Tuning a nanobody against a putative nucleotidyltransferase

The starting design is a nanobody (VHH) that sits against a helix and a neighbouring strand of its target, a putative nucleotidyltransferase from Actinomycetes. Nothing here was measured at the bench: structures and outcomes alike are computed predictions.

Target sequence: MTDEEIDSIVGRIVEVARPERVLMFGSYAKGRATVNSDLDLLVVMPTDAPALVRASEVEPYLGGWAVPVDLHFVTAEELEEYGREEHHFLHSVLRSGQTLYQRDRESGA

Starting nanobody: QVQLQESGGGVVGPGGSLRLACAFSGRTSLIAAIAWFRQTPGEERDFVAAIRLNFGTTSYGDFVEGRFTITRDNAKNTVNLQMNFLKPEDTADYYCAAKEFGAPPDEYAYWGQGTQVTVSS

Backbone model:
């Protein structure tokens, strides 16, 4: 997957979900992606929905992708809390992931 | 929403070097790429170079022929264009421009005021 394609996917997510942050992790962030690799993205957004149903509230509005994209939806509070726990997957994402989009603090006010 | 300010233009002899800088500010979270363009009066803008901010991927216009290098200063919101082996044909106004995430390949939403580069023969 090209850098332009990844940026386009991020742009669509930002438009539809209006997240606080988008991070890339997994094989793409580690430089180990193959043709069969999923693009793993963590989408940080406010939500009252349980984790199990978050994807069904957002993904229908994103349309299709030419490549496999795996979206994970968390709140900022969840990322902060569980990102401190060394064995939690969110700690791994903060450690080895790459932020692709971060909402400006000035726009968030 | 995004402000771009060029600097580093000036007058140099043939074969000389200049380093242009593009400082970007404001809602910089919207920006996927920064590019340099140049223009002489009465002519169309020419693409010079671009860099994708997340990945550092660069591209150059054919006329660059390896003489220019675009880089990002990670400690600042600044993109630099190092210009070496300058020729009289490189004389132009140089503009930086910013592309938003998801924009079409040739669409740049934000532009600076330009900085003049003059290569005297």
């Amino acid at each position: 997957m090209t850098d332009e394609e990844i940026d386009s996917i991020v742009g669509r997510i930002v438009e539809v979900a209006r997240p606080e942050r988008v991070l890339m992790f997994g094989s793409y962030a580690k430089g180990r992606a193959t043709v069969n690799s999923d693009l793993d993205l963590l989408v940080v957004m406010p939500t009252d929905a349980p984790a199990l149903v978050r994807a069904s509230e957002v993904e229908p509005y994103l349309g299709g992708w030419a490549v496999p994209v795996d979206l994970h939806f968390v709140t900022a509070e969840e990322l902060e809390e569980y990102g401190r726990e060394e064995h939690h997957f969110l700690h791994s994402v903060l450690r080895s992931g790459q932020t692709l989009y971060q909402r400006d603090r000035e726009s968030g006010a | 929403q995004v402000q771009l300010q060029e600097s580093g233009g000036g007058v140099v002899g043939p074969g000389g070097s200049l380093r242009l800088a593009c400082a970007f500010s404001g809602r910089t979270s919207l920006i996927a790429a920064i590019a340099w363009f140049r223009q002489t009066p009465g002519e169309e803008r020419d693409f010079v170079a671009a860099i994708r901010l997340n990945f550092g991927t660069t591209s150059y216009g054919d006329f660059v022929e390896g003489r220019f290098t675009i880089t990002r200063d990670n400690a600042k919101n600044t993109v630099n264009l190092q210009m070496n082996f300058l020729k009289p044909e490189d004389t132009a106004d140089y503009y930086c421009a910013a592309k938003e995430f998801g924009a079409p390949p040739d669409e740049y939403a934000y532009w600076g005021q330009g900085t003049q580069v003059t290569v005297s023969s």

Numbering runs sequentially along each chain and follows no antibody scheme. In the binder's CDR2, F55 rests on target D3, I6, D7, M24 and L100, and R52 forms a salt bridge with target D7. Binder N54 hydrogen-bonds to target D7, Q98 and L100, and binder T57 to target D3. From CDR3, F101 lies against target D7 and V10, while S29 in CDR1 hydrogen-bonds to target D104. Each round mutates the best design so far and is compared with it.

What does G26D in CDR1 do? It is predicted to be damaging. Binder G26 only grazes target D104, yet with aspartate there the nanobody has no reliable placement. Repulsion between the acids, or the loss of glycine's flexibility, may be responsible.

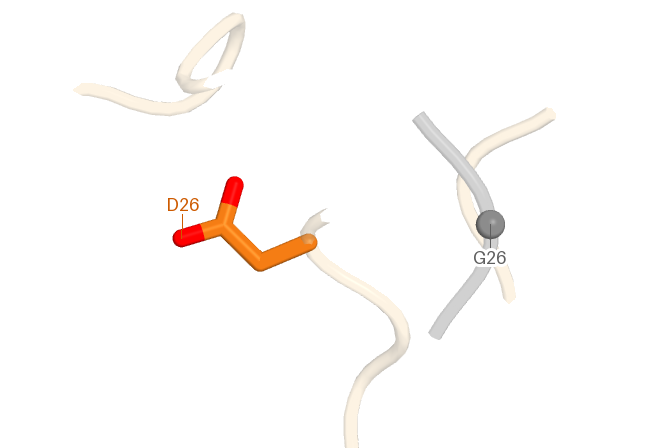
G26D laid onto the earlier pose, with the old side chain gray and the new one orange; target residues, blue in close-ups, are too distant to be drawn. Throughout, dashed lines are the polar contacts of just the one model drawn; the discussion ignores those that don't recur across predictions.

How does A103S in CDR3 fare? It is predicted to be tolerated, with no real change. Neither alanine nor serine makes lasting contact with the target, so the added hydroxyl apparently has no partner there. The starting design stays.

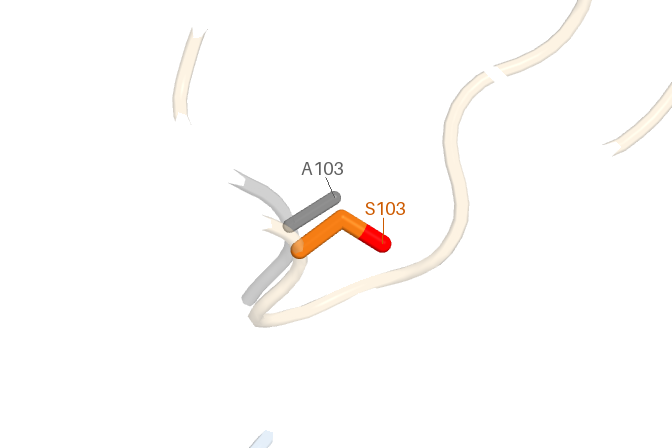
A103S, with no target residue near enough to draw.

What happens with S29D+F101Y? The pair is predicted to be severely damaging. Binder S29 had hydrogen-bonded to target D104, and binder F101 had lain against target D7 and V10, but the variant cannot be placed with confidence. An acid facing target D104 is a plausible cause, though this round does not separate the mutations.

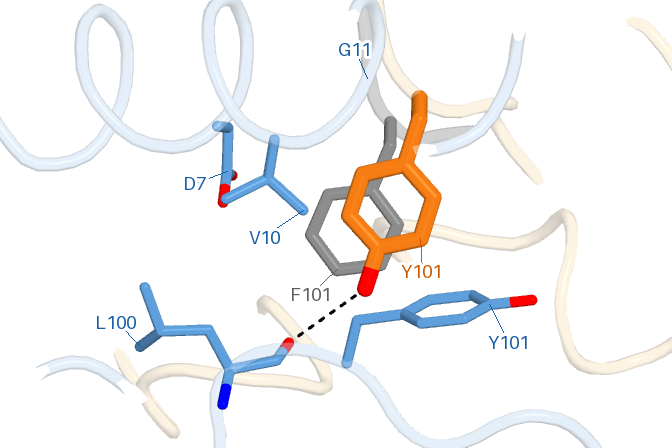
F101Y beside target D7, V10, G11, L100 and Y101.

And P105N in CDR3? The prediction is that it is tolerated. Proline only brushes target E4, whereas asparagine's amide hydrogen-bonds to it. The design fares about the same, perhaps because water serves that glutamate equally well, and the mutation is not kept.

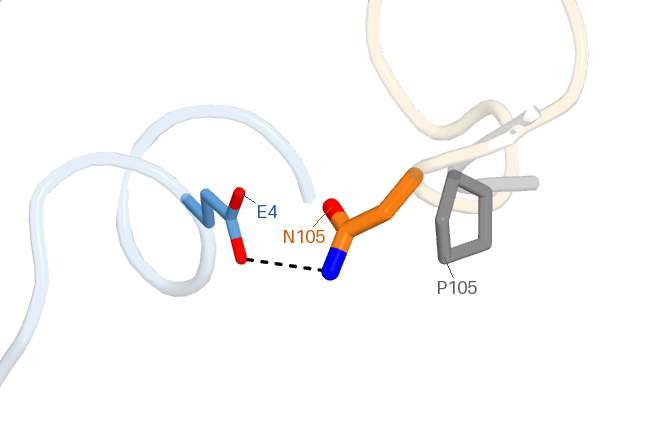
P105N next to target E4.

What does S29T+F55L bring? It is predicted to be severely damaging, and the nanobody has no convincing pose. Binder S29 had hydrogen-bonded to target D104, and binder F55 had nestled among target D3, I6, D7, M24 and L100. Leucine may fill that pocket less well than a flat ring, or threonine's extra methyl may crowd CDR1; either mutation could be responsible.

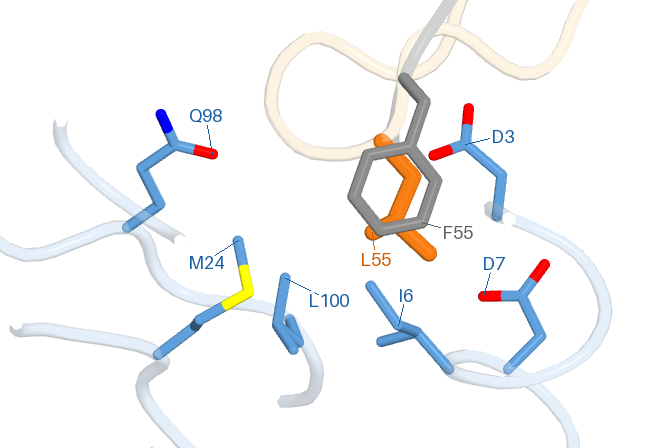
F55L among target D3, I6, D7, M24, Q98 and L100.

What about P104E in CDR3? It is predicted to be tolerated, and it is not carried forward. Neither proline nor glutamate steadily touches the target, which probably explains why the new charge matters so little.

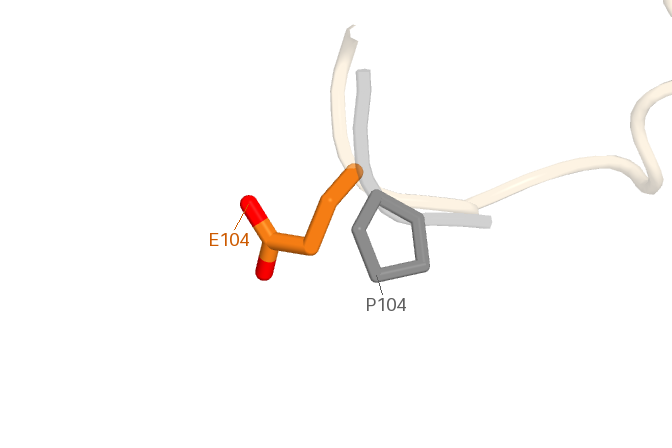
P104E, with no target residue within drawing range.

How does G26H+F101R+G102Y turn out? It is predicted to be highly damaging, leaving no dependable pose. Binder G26 had skimmed target D104, binder G102 had skimmed target D7 and S8, and binder F101 had covered target D7 and V10. Rings may not fit where the glycines were, and arginine may suit the valine poorly, but no single mutation can be blamed.

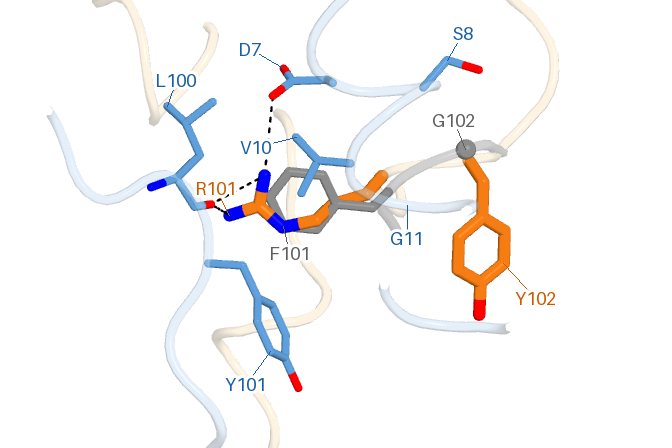
F101R and G102Y with target D7, S8, V10, G11, L100 and Y101.

What comes of S29G+L30S+F101Y? The combination is predicted to be advantageous and becomes the best design so far. Binder position 29 trades its hydrogen bonds to target D104 for backbone pairing with target Q102 and R105. Binder S30 leans on target Y101, where leucine had no lasting contact. The binder's own Y101 keeps the packing on target D7 and V10, hydrogen-bonds to that aspartate, and reaches target G11 and Y101.

The pose also shifts: binder S25, G26 and R27 meet target G108, S107 and E106 respectively, while binder N54 loses its bond to target D7. Smaller CDR1 residues may let the backbones approach, although the credit belongs to the set. Since F101Y also appeared in a damaging pair, a combination's outcome is a poor guide to each of its members.

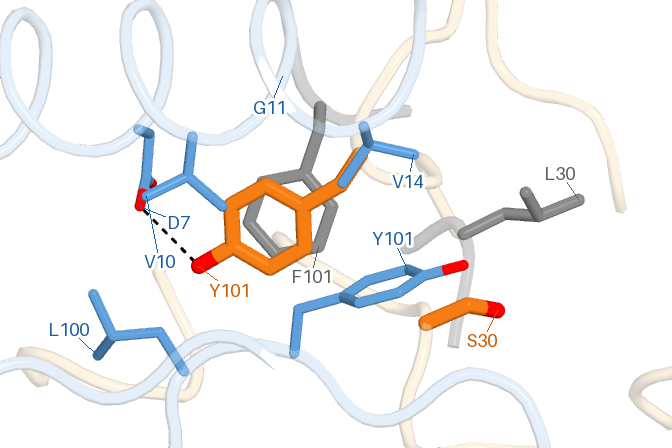
F101Y and L30S with target D7, V10, G11, V14, L100 and Y101.

What is the effect of R52K+Y101N? It is predicted to be severely damaging, and no trustworthy pose remains. Binder R52 had formed salt bridges with target E4 and D7, and binder Y101 had spanned target D7, V10, G11 and Y101. Lysine keeps the charge but lacks arginine's broad hydrogen-bonding tip, and asparagine cannot cover what a ring does. Either loss could matter.

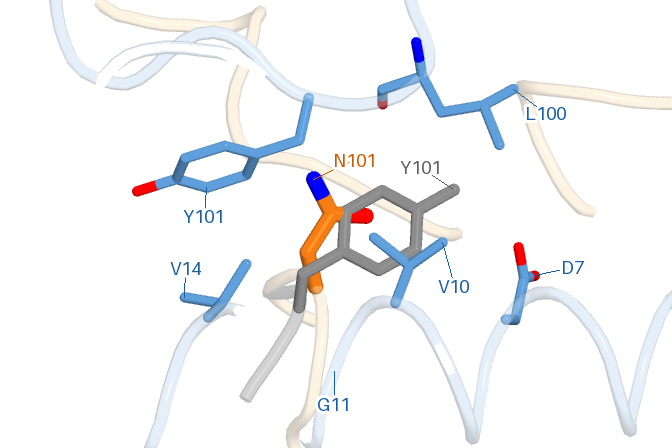
Y101N laid onto the earlier pose, with target D7, V10, G11, V14, L100 and Y101.

Where does A32V+A103S lead? The pair is predicted to be advantageous, and both mutations are kept. In CDR1, V32 settles against target D7, which alanine had hardly reached, while binder S103 still makes no lasting contact. Binder Y101 gains a hydrogen bond to the backbone of target L100, and binder R52 loses its salt bridge with target E4. Because A103S alone changed little earlier, valine filling a small gap is the likelier explanation.

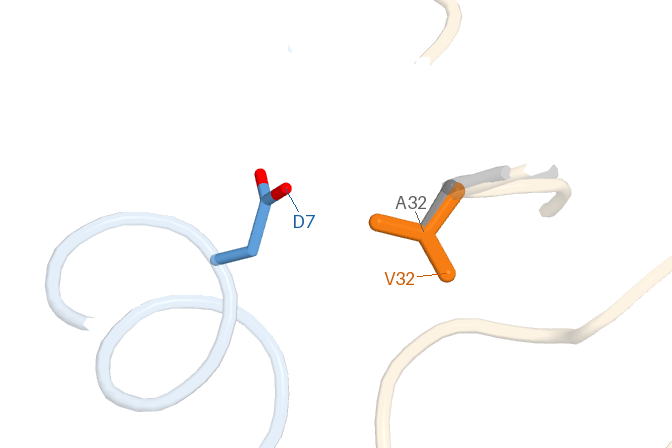
A32V beside target D7.

How does the design respond to F55Y? The mutation is predicted to be highly damaging. Binder F55 sits among target D3, I6, D7, M24 and L100, and with tyrosine the nanobody has no convincing placement. The only addition is a hydroxyl, which suggests that this largely hydrophobic pocket lacks the room or a suitably placed partner for it.

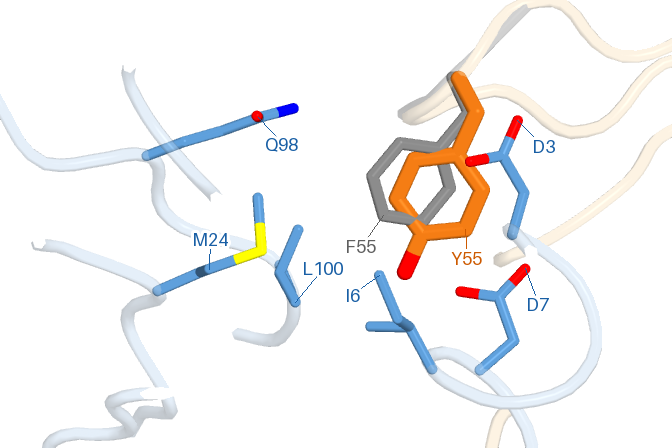
F55Y laid onto the earlier pose, amid target D3, I6, D7, M24, Q98 and L100.

What does G26R+R27Y do in CDR1? It is predicted to be damaging. Binder G26 had paired with the backbone of target S107, and binder R27 had by now formed a salt bridge with target D104. Neither replacement holds a contact, and binder T28 loses its backbone bond with target R105. New contacts from binder S30 to target Q102 and binder Y101 to target V14 apparently do not compensate.

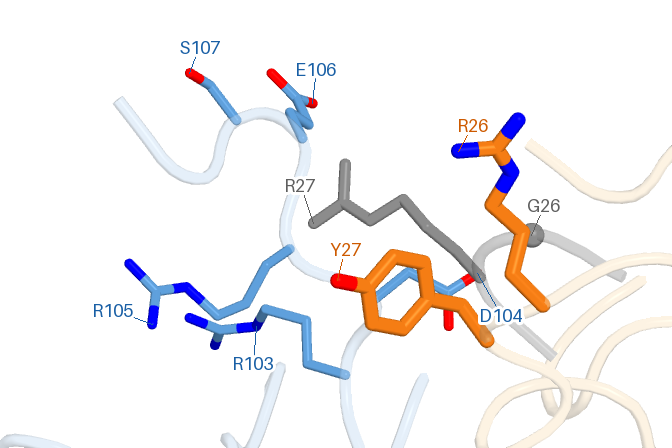
G26R and R27Y near target R103, D104, R105, E106 and S107.

And G102Q in CDR3? It is predicted to be severely damaging. Glycine lightly touches target G11 and E15, and glutamine grazes only E15. The larger change is in CDR1, where G26, T28 and G29 lose their backbone pairing with target S107, R105 and Q102. Binder T28 and G29 bond to target D104 instead, and binder N54 regains target D7. A side chain this close to the helix may nudge the whole nanobody out of register.

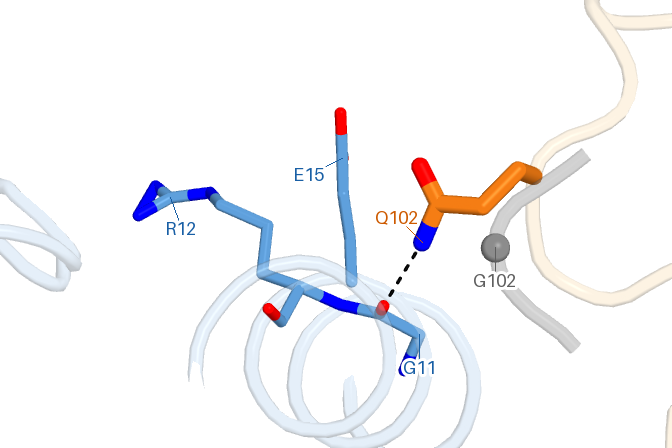
G102Q facing target G11, R12 and E15.

What follows from R27Q+S30F? Together they are predicted to be highly damaging, with no reliable pose. Binder R27 had its salt bridge with target D104, and binder S30 sat against target Y101. Glutamine removes the charge and phenylalanine may crowd a spot that suits a small residue, but their effects cannot be told apart.

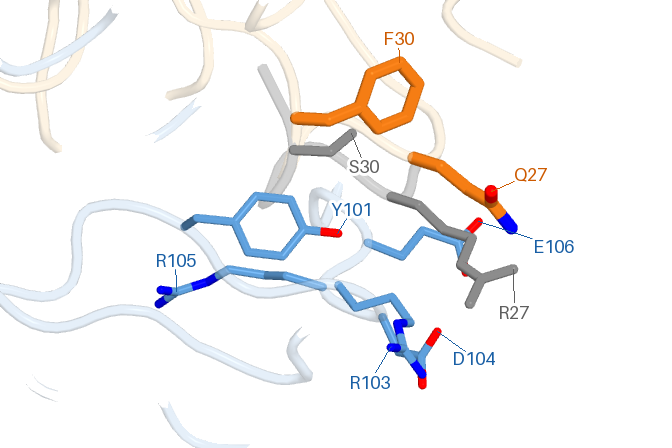
R27Q and S30F with target Y101, R103, D104, R105 and E106.

How does R27F fare? It is predicted to be advantageous and is carried forward. The salt bridge with target D104 gives way to a ring lying along target Q102, R103 and D104. The backbone of binder Q1 bonds to target D104, binder S30 pairs with the backbone of target Q102, and binder Y101 reaches target V14. Binder G26 and T28 release target S107 and R105.

Packing along this loop seems able to replace the charge pair. The similar tyrosine made no lasting contact here, which could reflect either its hydroxyl or the accompanying G26R.

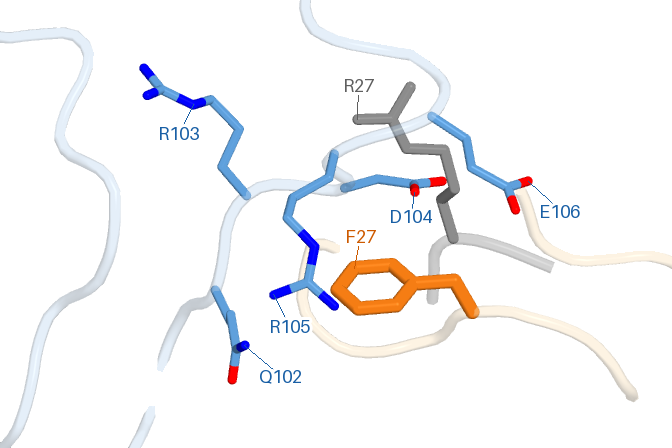
R27F alongside target Q102, R103, D104, R105 and E106.

What happens with R52T+T57M+G102D? The set is predicted to be severely damaging, and the nanobody's placement becomes uncertain. Threonine cannot reproduce binder R52's salt bridge with target D7, and methionine lacks the hydroxyl of binder T57, which had hydrogen-bonded to target D3. Aspartate puts an acid where binder G102 had brushed target G11 and E15. Any of these could contribute.

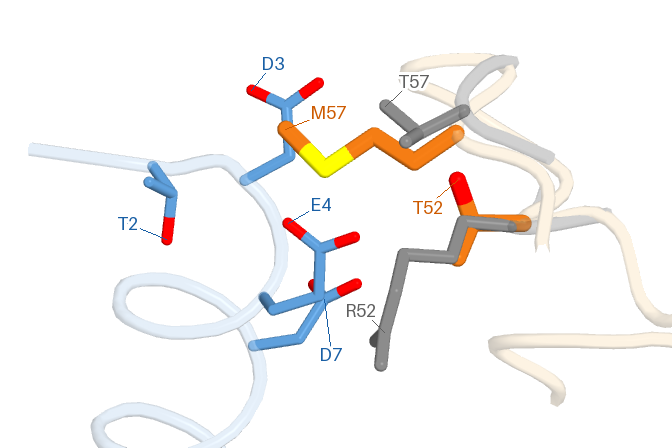
R52T and T57M laid onto the earlier pose, with target T2, D3, E4 and D7.

What does N54S in CDR2 do? It is predicted to be highly damaging, leaving no dependable pose. Binder N54 bonds through its backbone to target Q98, rests on target L100 and hydrogen-bonds to that leucine's backbone. Serine is also polar, but is probably too short to grip the strand in the same way.

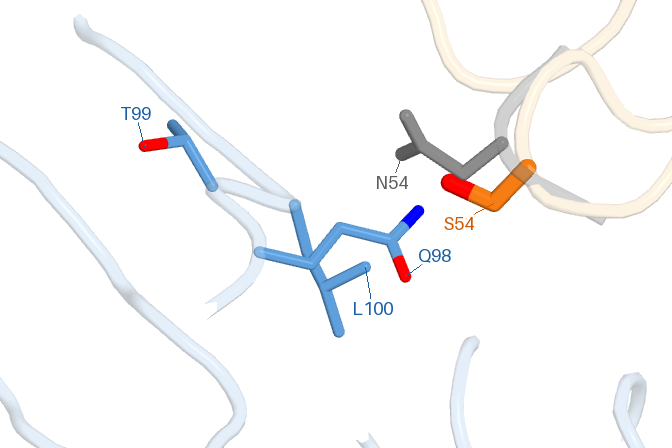
N54S laid onto the earlier pose, beside target Q98, T99 and L100.

The best design overall carries R27F+S29G+L30S+A32V+F101Y+A103S. It is predicted to be far better than the start, and its interface is modelled with confidence.

Final nanobody: QVQLQESGGGVVGPGGSLRLACAFSGFTGSIVAIAWFRQTPGEERDFVAAIRLNFGTTSYGDFVEGRFTITRDNAKNTVNLQMNFLKPEDTADYYCAAKEYGSPPDEYAYWGQGTQVTVSS

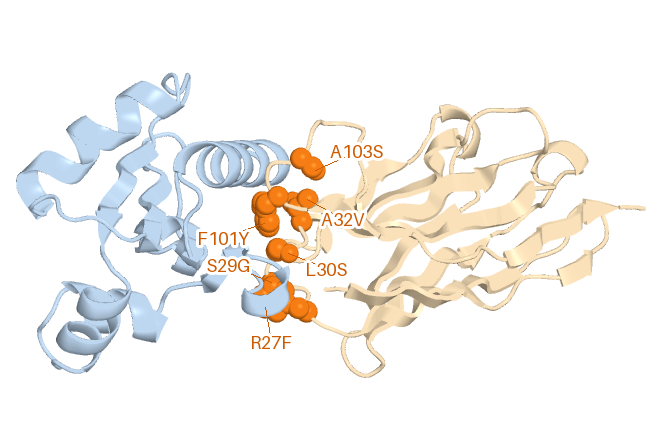
The whole final complex, with the target pale blue, the binder pale orange and the side chains that differ from the start as orange spheres.

What, then, does this target want from a binder? The predictions favor a CDR2 that keeps F55 in the pocket lined by target I6, M24 and L100, with N54 bonded to the target strand. They also favor keeping R52 and T57 opposite the target helix's acidic residues, though these were changed only in combinations. In CDR3, the favored design has a tyrosine at 101 that bridges helix and strand through packing and hydrogen bonds. Its CDR1 has phenylalanine at 27 along target Q102 to D104, small residues at 29 and 30 that pair with the backbone of target Q102, and valine at 32 against target D7.

The predictions argue against adding a hydroxyl at binder position 55, shortening N54 or enlarging G102, and they disfavor replacing G26 or, less certainly, placing an acid at 29. The substitutions tried alone at binder positions 103 to 105 make little difference, even when one adds a hydrogen bond.